# Designing a minibinder against a Nostoc DUF2190 protein

The target is a DUF2190 family protein from the cyanobacterium Nostoc, or possibly one domain of it. Its binding site spans several strands and loops, including the N-terminal segment.

Target sequence: MAISYQAQSTVAGVQRAPGYLTVTTAGSIAAGAKSVFIYNAGTKNGIVLGANIVPGQGLSWETTGNDTIGAIAYDPTKDAAATATGTTFWISSLS

The starting binder has 83 residues: SNVRLRLEGSTENAWLFEAVGRDGSVLRVRVIRPDDAPEIKYLGDLRFRNARSGNVFVDFKLAPSLEDILRLAIEFYDEVKDQ

All structures and binding effects here come from computation, with nothing measured in the laboratory. Each variant carries substitutions in the binder and is compared with the parent sequence, the best design up to that point.

## Binder loops and the main sheet

What does Leu5Gln/Arg33Lys do?

Result: It is predicted to be very harmful, and is dropped. In the parent's loops, Leu5 forms a backbone hydrogen bond with target Gln6, while Arg33 only grazes target Tyr20. The variant has no reliable modelled pose, and these light contacts do not explain why.

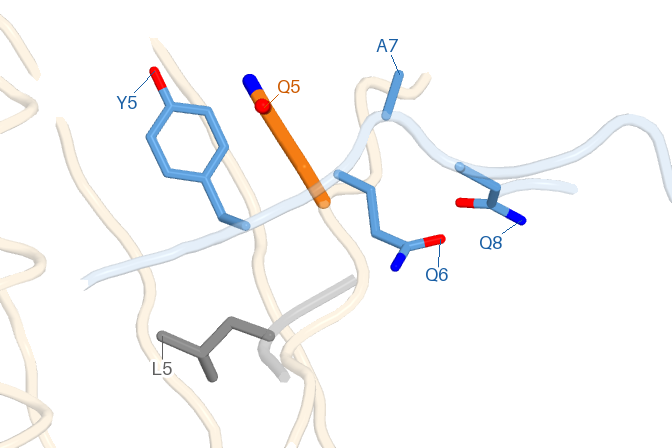
Leu5Gln is overlaid on the parent's pose near target Tyr5, Gln6, Ala7 and Gln8, with the old side chain gray, the new one orange and target residues blue. Throughout, dashed lines are the polar contacts of just the one model drawn; the text counts only contacts that most of the models share.

How does Ser10Ala/Asp45Asn/Ile74Val fare?

Result: It is predicted to bind more tightly and becomes the parent sequence. Binder position 10, on strand 1, stays marginal. Asn45, on strand 4, rests against target Phe37 as aspartate did, and removing a charge beside that ring may help. In the helix, Val74 keeps target Ile3 and adds Met1. No substitution can be credited alone.

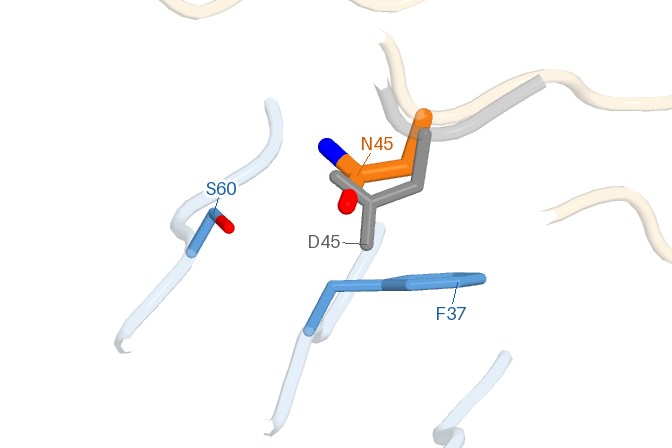
Asp45Asn is shown with target Phe37 and Ser60.

What comes of Arg6Leu/Arg47Trp?

Result: The pair is predicted to be harmless but no improvement, so the parent stays. Binder Arg6 hydrogen-bonds to target Gln8, whereas leucine lies against target Gln6. On strand 4, Trp47 retains contact with target Glu62 but loses arginine's hydrogen bond to Ser60. Binder Asn45 now bonds to that serine, perhaps compensating.

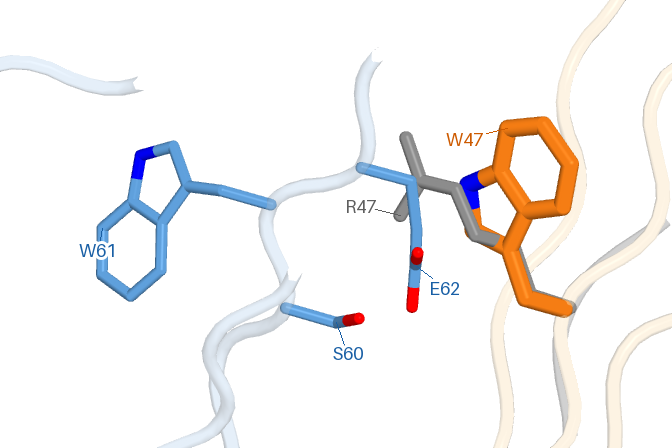
Arg47Trp appears beside target Ser60, Trp61 and Glu62.

And Arg4Thr/Arg28Leu/Arg71Glu?

Result: By the model, this variant is far less likely to bind, and it is set aside without a dependable pose. In the parent, Arg4 brushes the target's N-terminal segment, Arg28 on strand 3 forms a salt bridge with target Glu62, and helical Arg71 lies against target Ile3. Leucine cannot make that salt bridge, one possible cause among three changes.

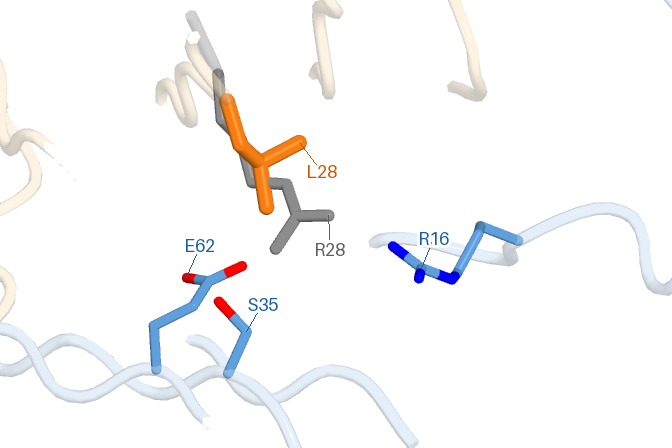
Arg28Leu is overlaid on the parent's pose near target Arg16, Ser35 and Glu62.

What is the effect of Leu16Tyr/Arg30Asn?

Result: Predicted binding is about the same, and the parent is kept. On binder strand 2, Tyr16 touches target Arg16 and Leu94 just as leucine did. On strand 3, the shorter Asn30 still reaches target Ser35 and Phe37 but gives up Ser92 and Leu94. Arginine's wider network therefore looks dispensable here.

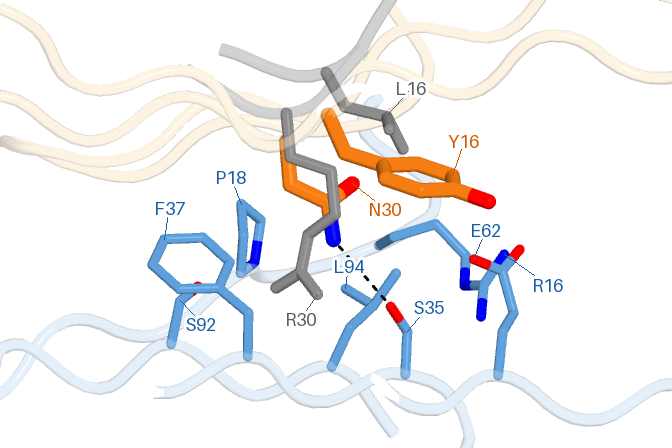
Arg30Asn and Leu16Tyr are shown with target Arg16, Ser35, Phe37, Ser92 and Leu94.

How does Trp15Phe/Leu43Phe/Leu62Asn compare?

Result: It is predicted to be strongly harmful, gives no trustworthy pose and is discarded. The parent's Leu43, on strand 4, nestles against target Phe37, Tyr39 and Trp90, where a rigid ring may fit poorly. Binder Trp15 and Leu62 hardly reach the target, though they could support the binder's fold.

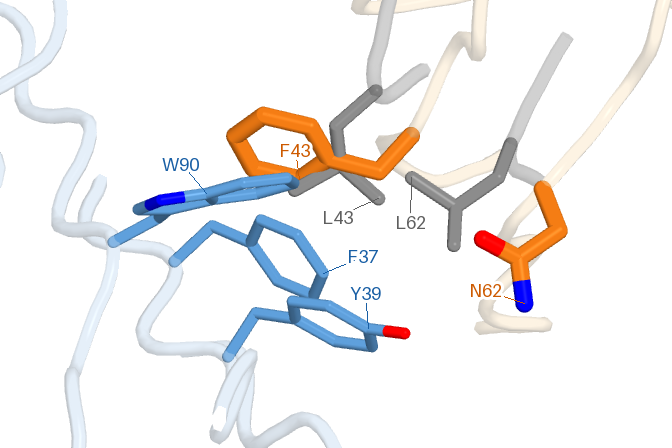
Leu43Phe and Leu62Asn appear with target Phe37, Tyr39 and Trp90.

## The first two binder strands and the helix

What happens with Thr11Ser/Leu16Val?

Result: This pair is predicted to be helpful and is carried forward as the new parent. Binder Ser11 keeps the hydrogen bond to the backbone of target Pro18 but sheds threonine's packing on Ala17 and Pro18. Binder Val16 holds target Leu94 and releases target Arg16, whose backbone now bonds to that of binder Ala10. Smaller side chains may let the backbones approach, although neither change is tested alone.

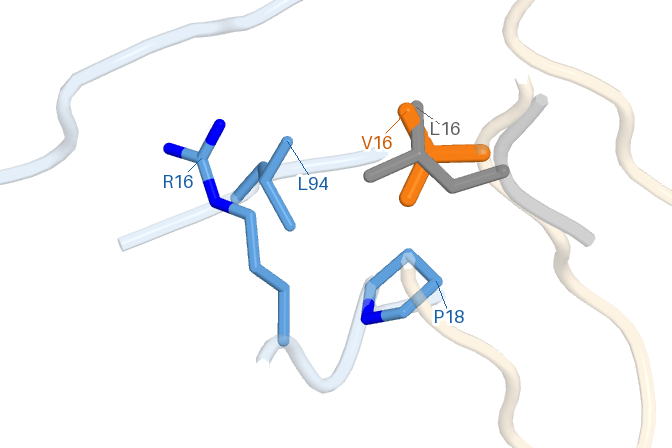
Leu16Val is shown with target Arg16, Pro18 and Leu94.

What about Ala10Tyr/Trp15Val?

Result: The variant is much less likely to bind, by the model, and is not kept. No credible pose emerges. Tyrosine might crowd the backbone bond between binder position 10 and target Arg16. Alternatively, replacing Trp15, which only skims target Pro18, might unsettle the binder itself.

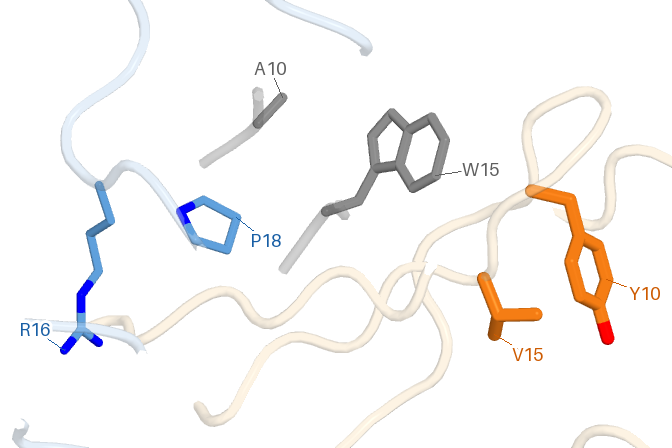
Ala10Tyr and Trp15Val are overlaid on the parent's pose near target Arg16 and Pro18.

Where does Leu5Ile/Arg71Phe lead?

Result: Predicted binding is far weaker, with no reliable pose, so the parent stands. Binder Leu5 now makes its backbone bond to target Ser4, and Arg71 rests on target Ile3. Both replacements are hydrophobic and could in principle pack here, so the contacts leave the loss unexplained.

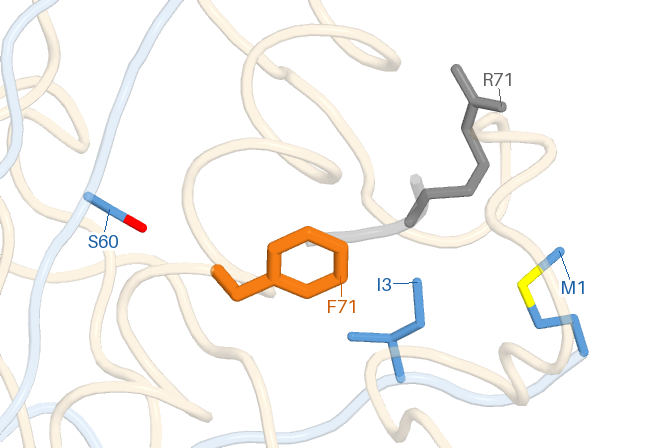
Arg71Phe is overlaid on the parent's pose, with target Met1, Ile3 and Ser60.

How does Leu7Val/Trp15Met turn out?

Result: It is predicted to bind more weakly and is dropped. On binder strand 1, Leu7 covers target Ala7 and Gln8, but the shorter valine reaches only Ala7. Met15 is as peripheral to target Pro18 as tryptophan was. Either reduced packing or a change in the binder's fold could be responsible.

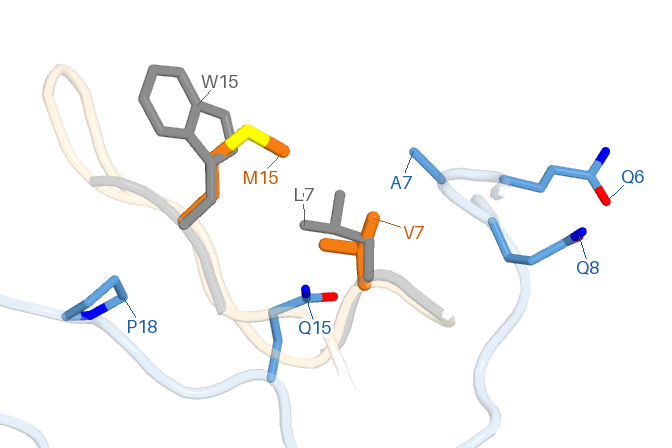
Leu7Val and Trp15Met appear with target Ala7, Gln8 and Pro18.

What does Leu66Gln/Arg71Met change?

Result: These helix substitutions are predicted to be very harmful and are rejected, with no dependable pose. The parent's Leu66 scarcely meets target Tyr5, and Arg71 contacts target Ile3. Every replacement of Arg71 has accompanied a large drop, suggesting that it matters, though other substitutions are always present.

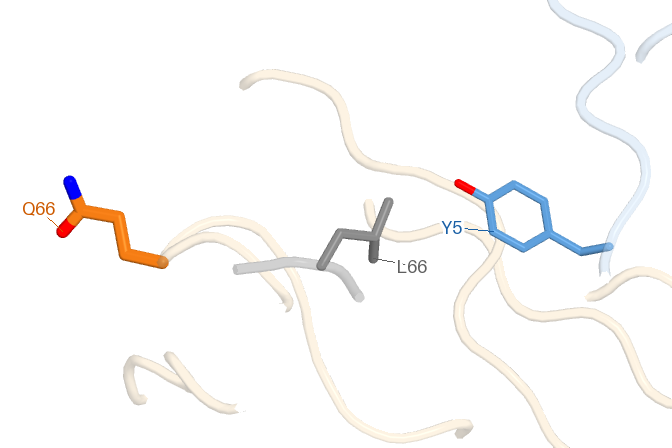
Leu66Gln is overlaid on the parent's pose near target Tyr5.

## The target's aromatic patch and the surrounding contacts

What follows from Arg28Tyr/Pro34Val/Leu43Ile?

Result: The model makes binding much less likely, and the parent remains. Binder Tyr28 touches target Glu62 without a salt bridge. Val34 keeps proline's contacts with target Tyr20 and Trp90, and Ile43 keeps leucine's three aromatic partners. Further away, binder Glu8 and Ala10 lose their backbone bonds to target Arg16, and Ser11 trades target Pro18 for Ala17. The lost charge pair and this apparent slippage may both contribute.

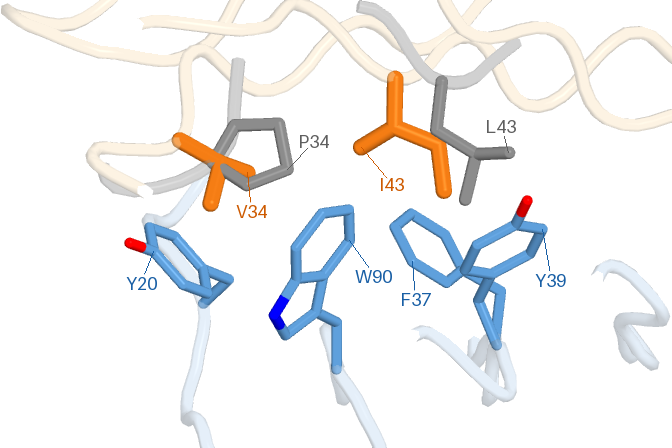
Leu43Ile and Pro34Val are shown with target Tyr20, Phe37, Tyr39 and Trp90.

How does Arg4Glu/Glu8Ile/Arg47Val perform?

Result: It is predicted to be harmful and is not adopted. Binder Glu4 loses arginine's hydrogen bond to target Ser4. Ile8 retains the backbone bond to target Arg16 and adds packing there. Val47 touches target Glu62 but cannot bond to Ser60. Since the Trp47 variant tolerates losing that bond, the loss alone is an unlikely explanation.

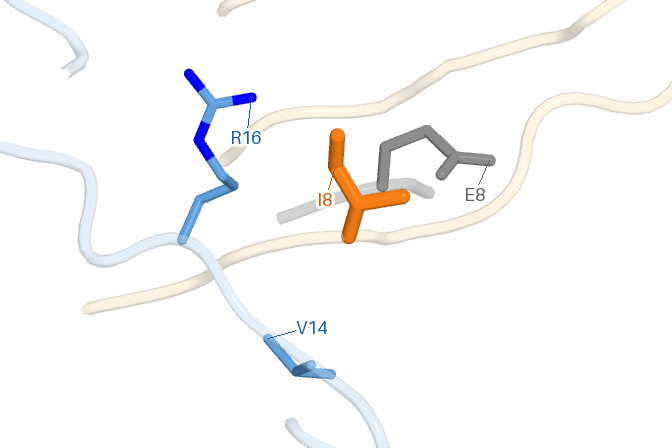
Glu8Ile appears beside target Val14 and Arg16.

What is the outcome of Glu8Gln/Ala10Gln?

Result: The pair is predicted to be harmless, with no gain to carry forward. Both strand 1 positions keep their backbone hydrogen bonds to target Arg16, which need no particular side chain. Binder position 10 can thus apparently accept something larger than alanine, and position 8 need not be charged.

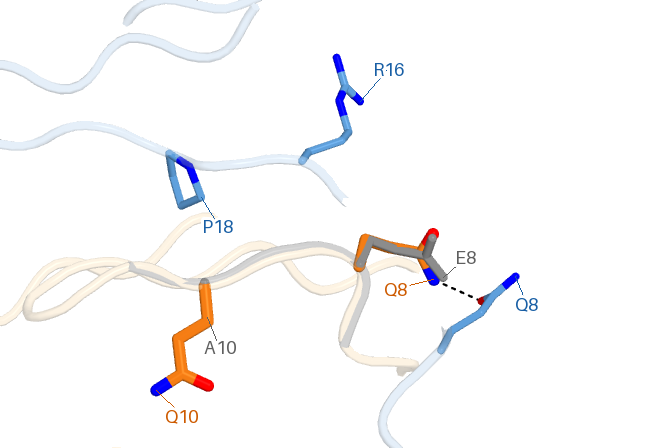
Glu8Gln and Ala10Gln are shown with target Gln8, Arg16 and Pro18.

And Ile32Val/Asp36Gly?

Result: It is predicted to bind far more weakly, lacks a credible pose and is discarded. The parent's Ile32, on strand 3, fits against target Tyr20, Phe37 and Trp90, while Asp36 in the following loop hydrogen-bonds to target Thr22 and Trp90. Valine may underfill the patch, and glycine has no side chain to supply those bonds.

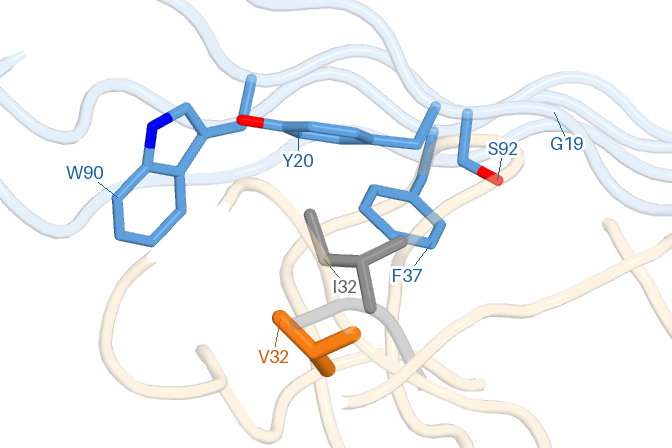
Ile32Val is overlaid on the parent's pose among target Tyr20, Phe37 and Trp90.

What does Pro34Lys/Leu66Tyr bring?

Result: Binding is far less likely, by the model, and the parent is retained. The variant cannot be placed with confidence. Binder Pro34 lies against target Tyr20 and Trp90, and its rigid ring may shape the loop in a way neither lysine nor valine can. Leu66, at the fringe of target Tyr5, could also be involved.

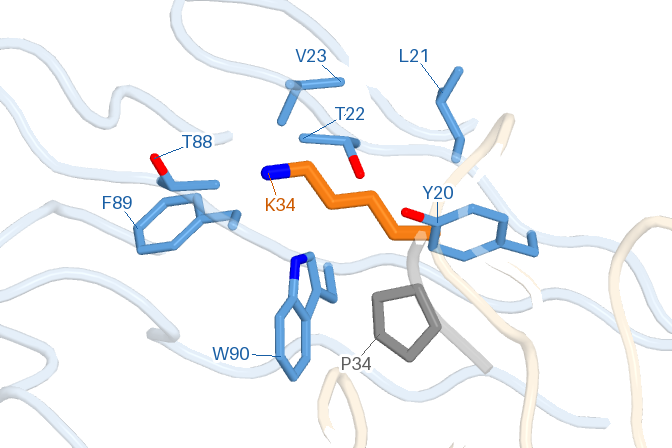
Pro34Lys is overlaid on the parent's pose near target Tyr20, Thr22 and Trp90.

How does Leu5Met/Phe17Tyr/Arg30Tyr fare?

Result: Predicted binding is essentially unchanged, and the parent stays. Binder Met5 keeps its backbone bond to target Ser4, adds one to Gln6 and packs against Tyr5, which binder Tyr17 no longer contacts. Tyr30 retains contact with target Ser35 and Phe37, exchanging arginine's hydrogen bonds for one to target Glu62. Gains and losses may cancel.

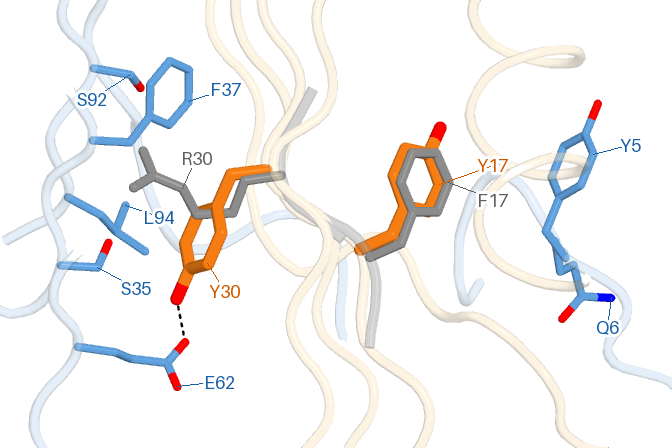
Arg30Tyr and Phe17Tyr are shown with target Tyr5, Ser35, Phe37 and Glu62.

## What this target wants from a binder

The best design carries Ser10Ala/Thr11Ser/Leu16Val/Asp45Asn/Ile74Val. It is predicted to bind much more tightly than the starting binder, with a confidently modelled interface.

Final sequence: SNVRLRLEGASENAWVFEAVGRDGSVLRVRVIRPDDAPEIKYLGNLRFRNARSGNVFVDFKLAPSLEDILRLAVEFYDEVKDQ

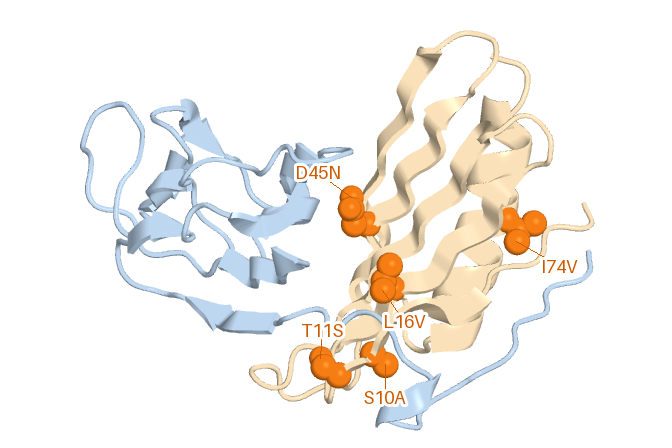
The final complex shows the target in pale blue and the binder in pale orange, with side chains that differ from the start as orange spheres.

The predictions favor hydrophobic cover for the target's aromatic patch of Tyr20, Phe37, Tyr39 and Trp90. Binder Ile32, Pro34, Leu43 and Phe60 provide it, with Asp36 hydrogen-bonding at the rim and neutral Asn45 alongside. They also favor a positive Arg28 opposite target Glu62.

Along target Arg16 to Pro18, the favored arrangement has backbone bonds from binder positions 8 and 10, with small Ser11 and Val16 nearby. The target's N-terminal segment is met by binder Arg4, Leu7, Leu70, Arg71 and Val74. Binder position 30 is more forgiving, accepting arginine, asparagine or tyrosine.

The predictions argue against shrinking binder Leu7, Ile32 or Asp36, and against replacing Arg4, Arg28, Pro34, Leu43 or Arg71. They also favor keeping Trp15 and Leu66 despite their minimal target contact. Because every variant combines substitutions, these preferences are inferences from groups of changes.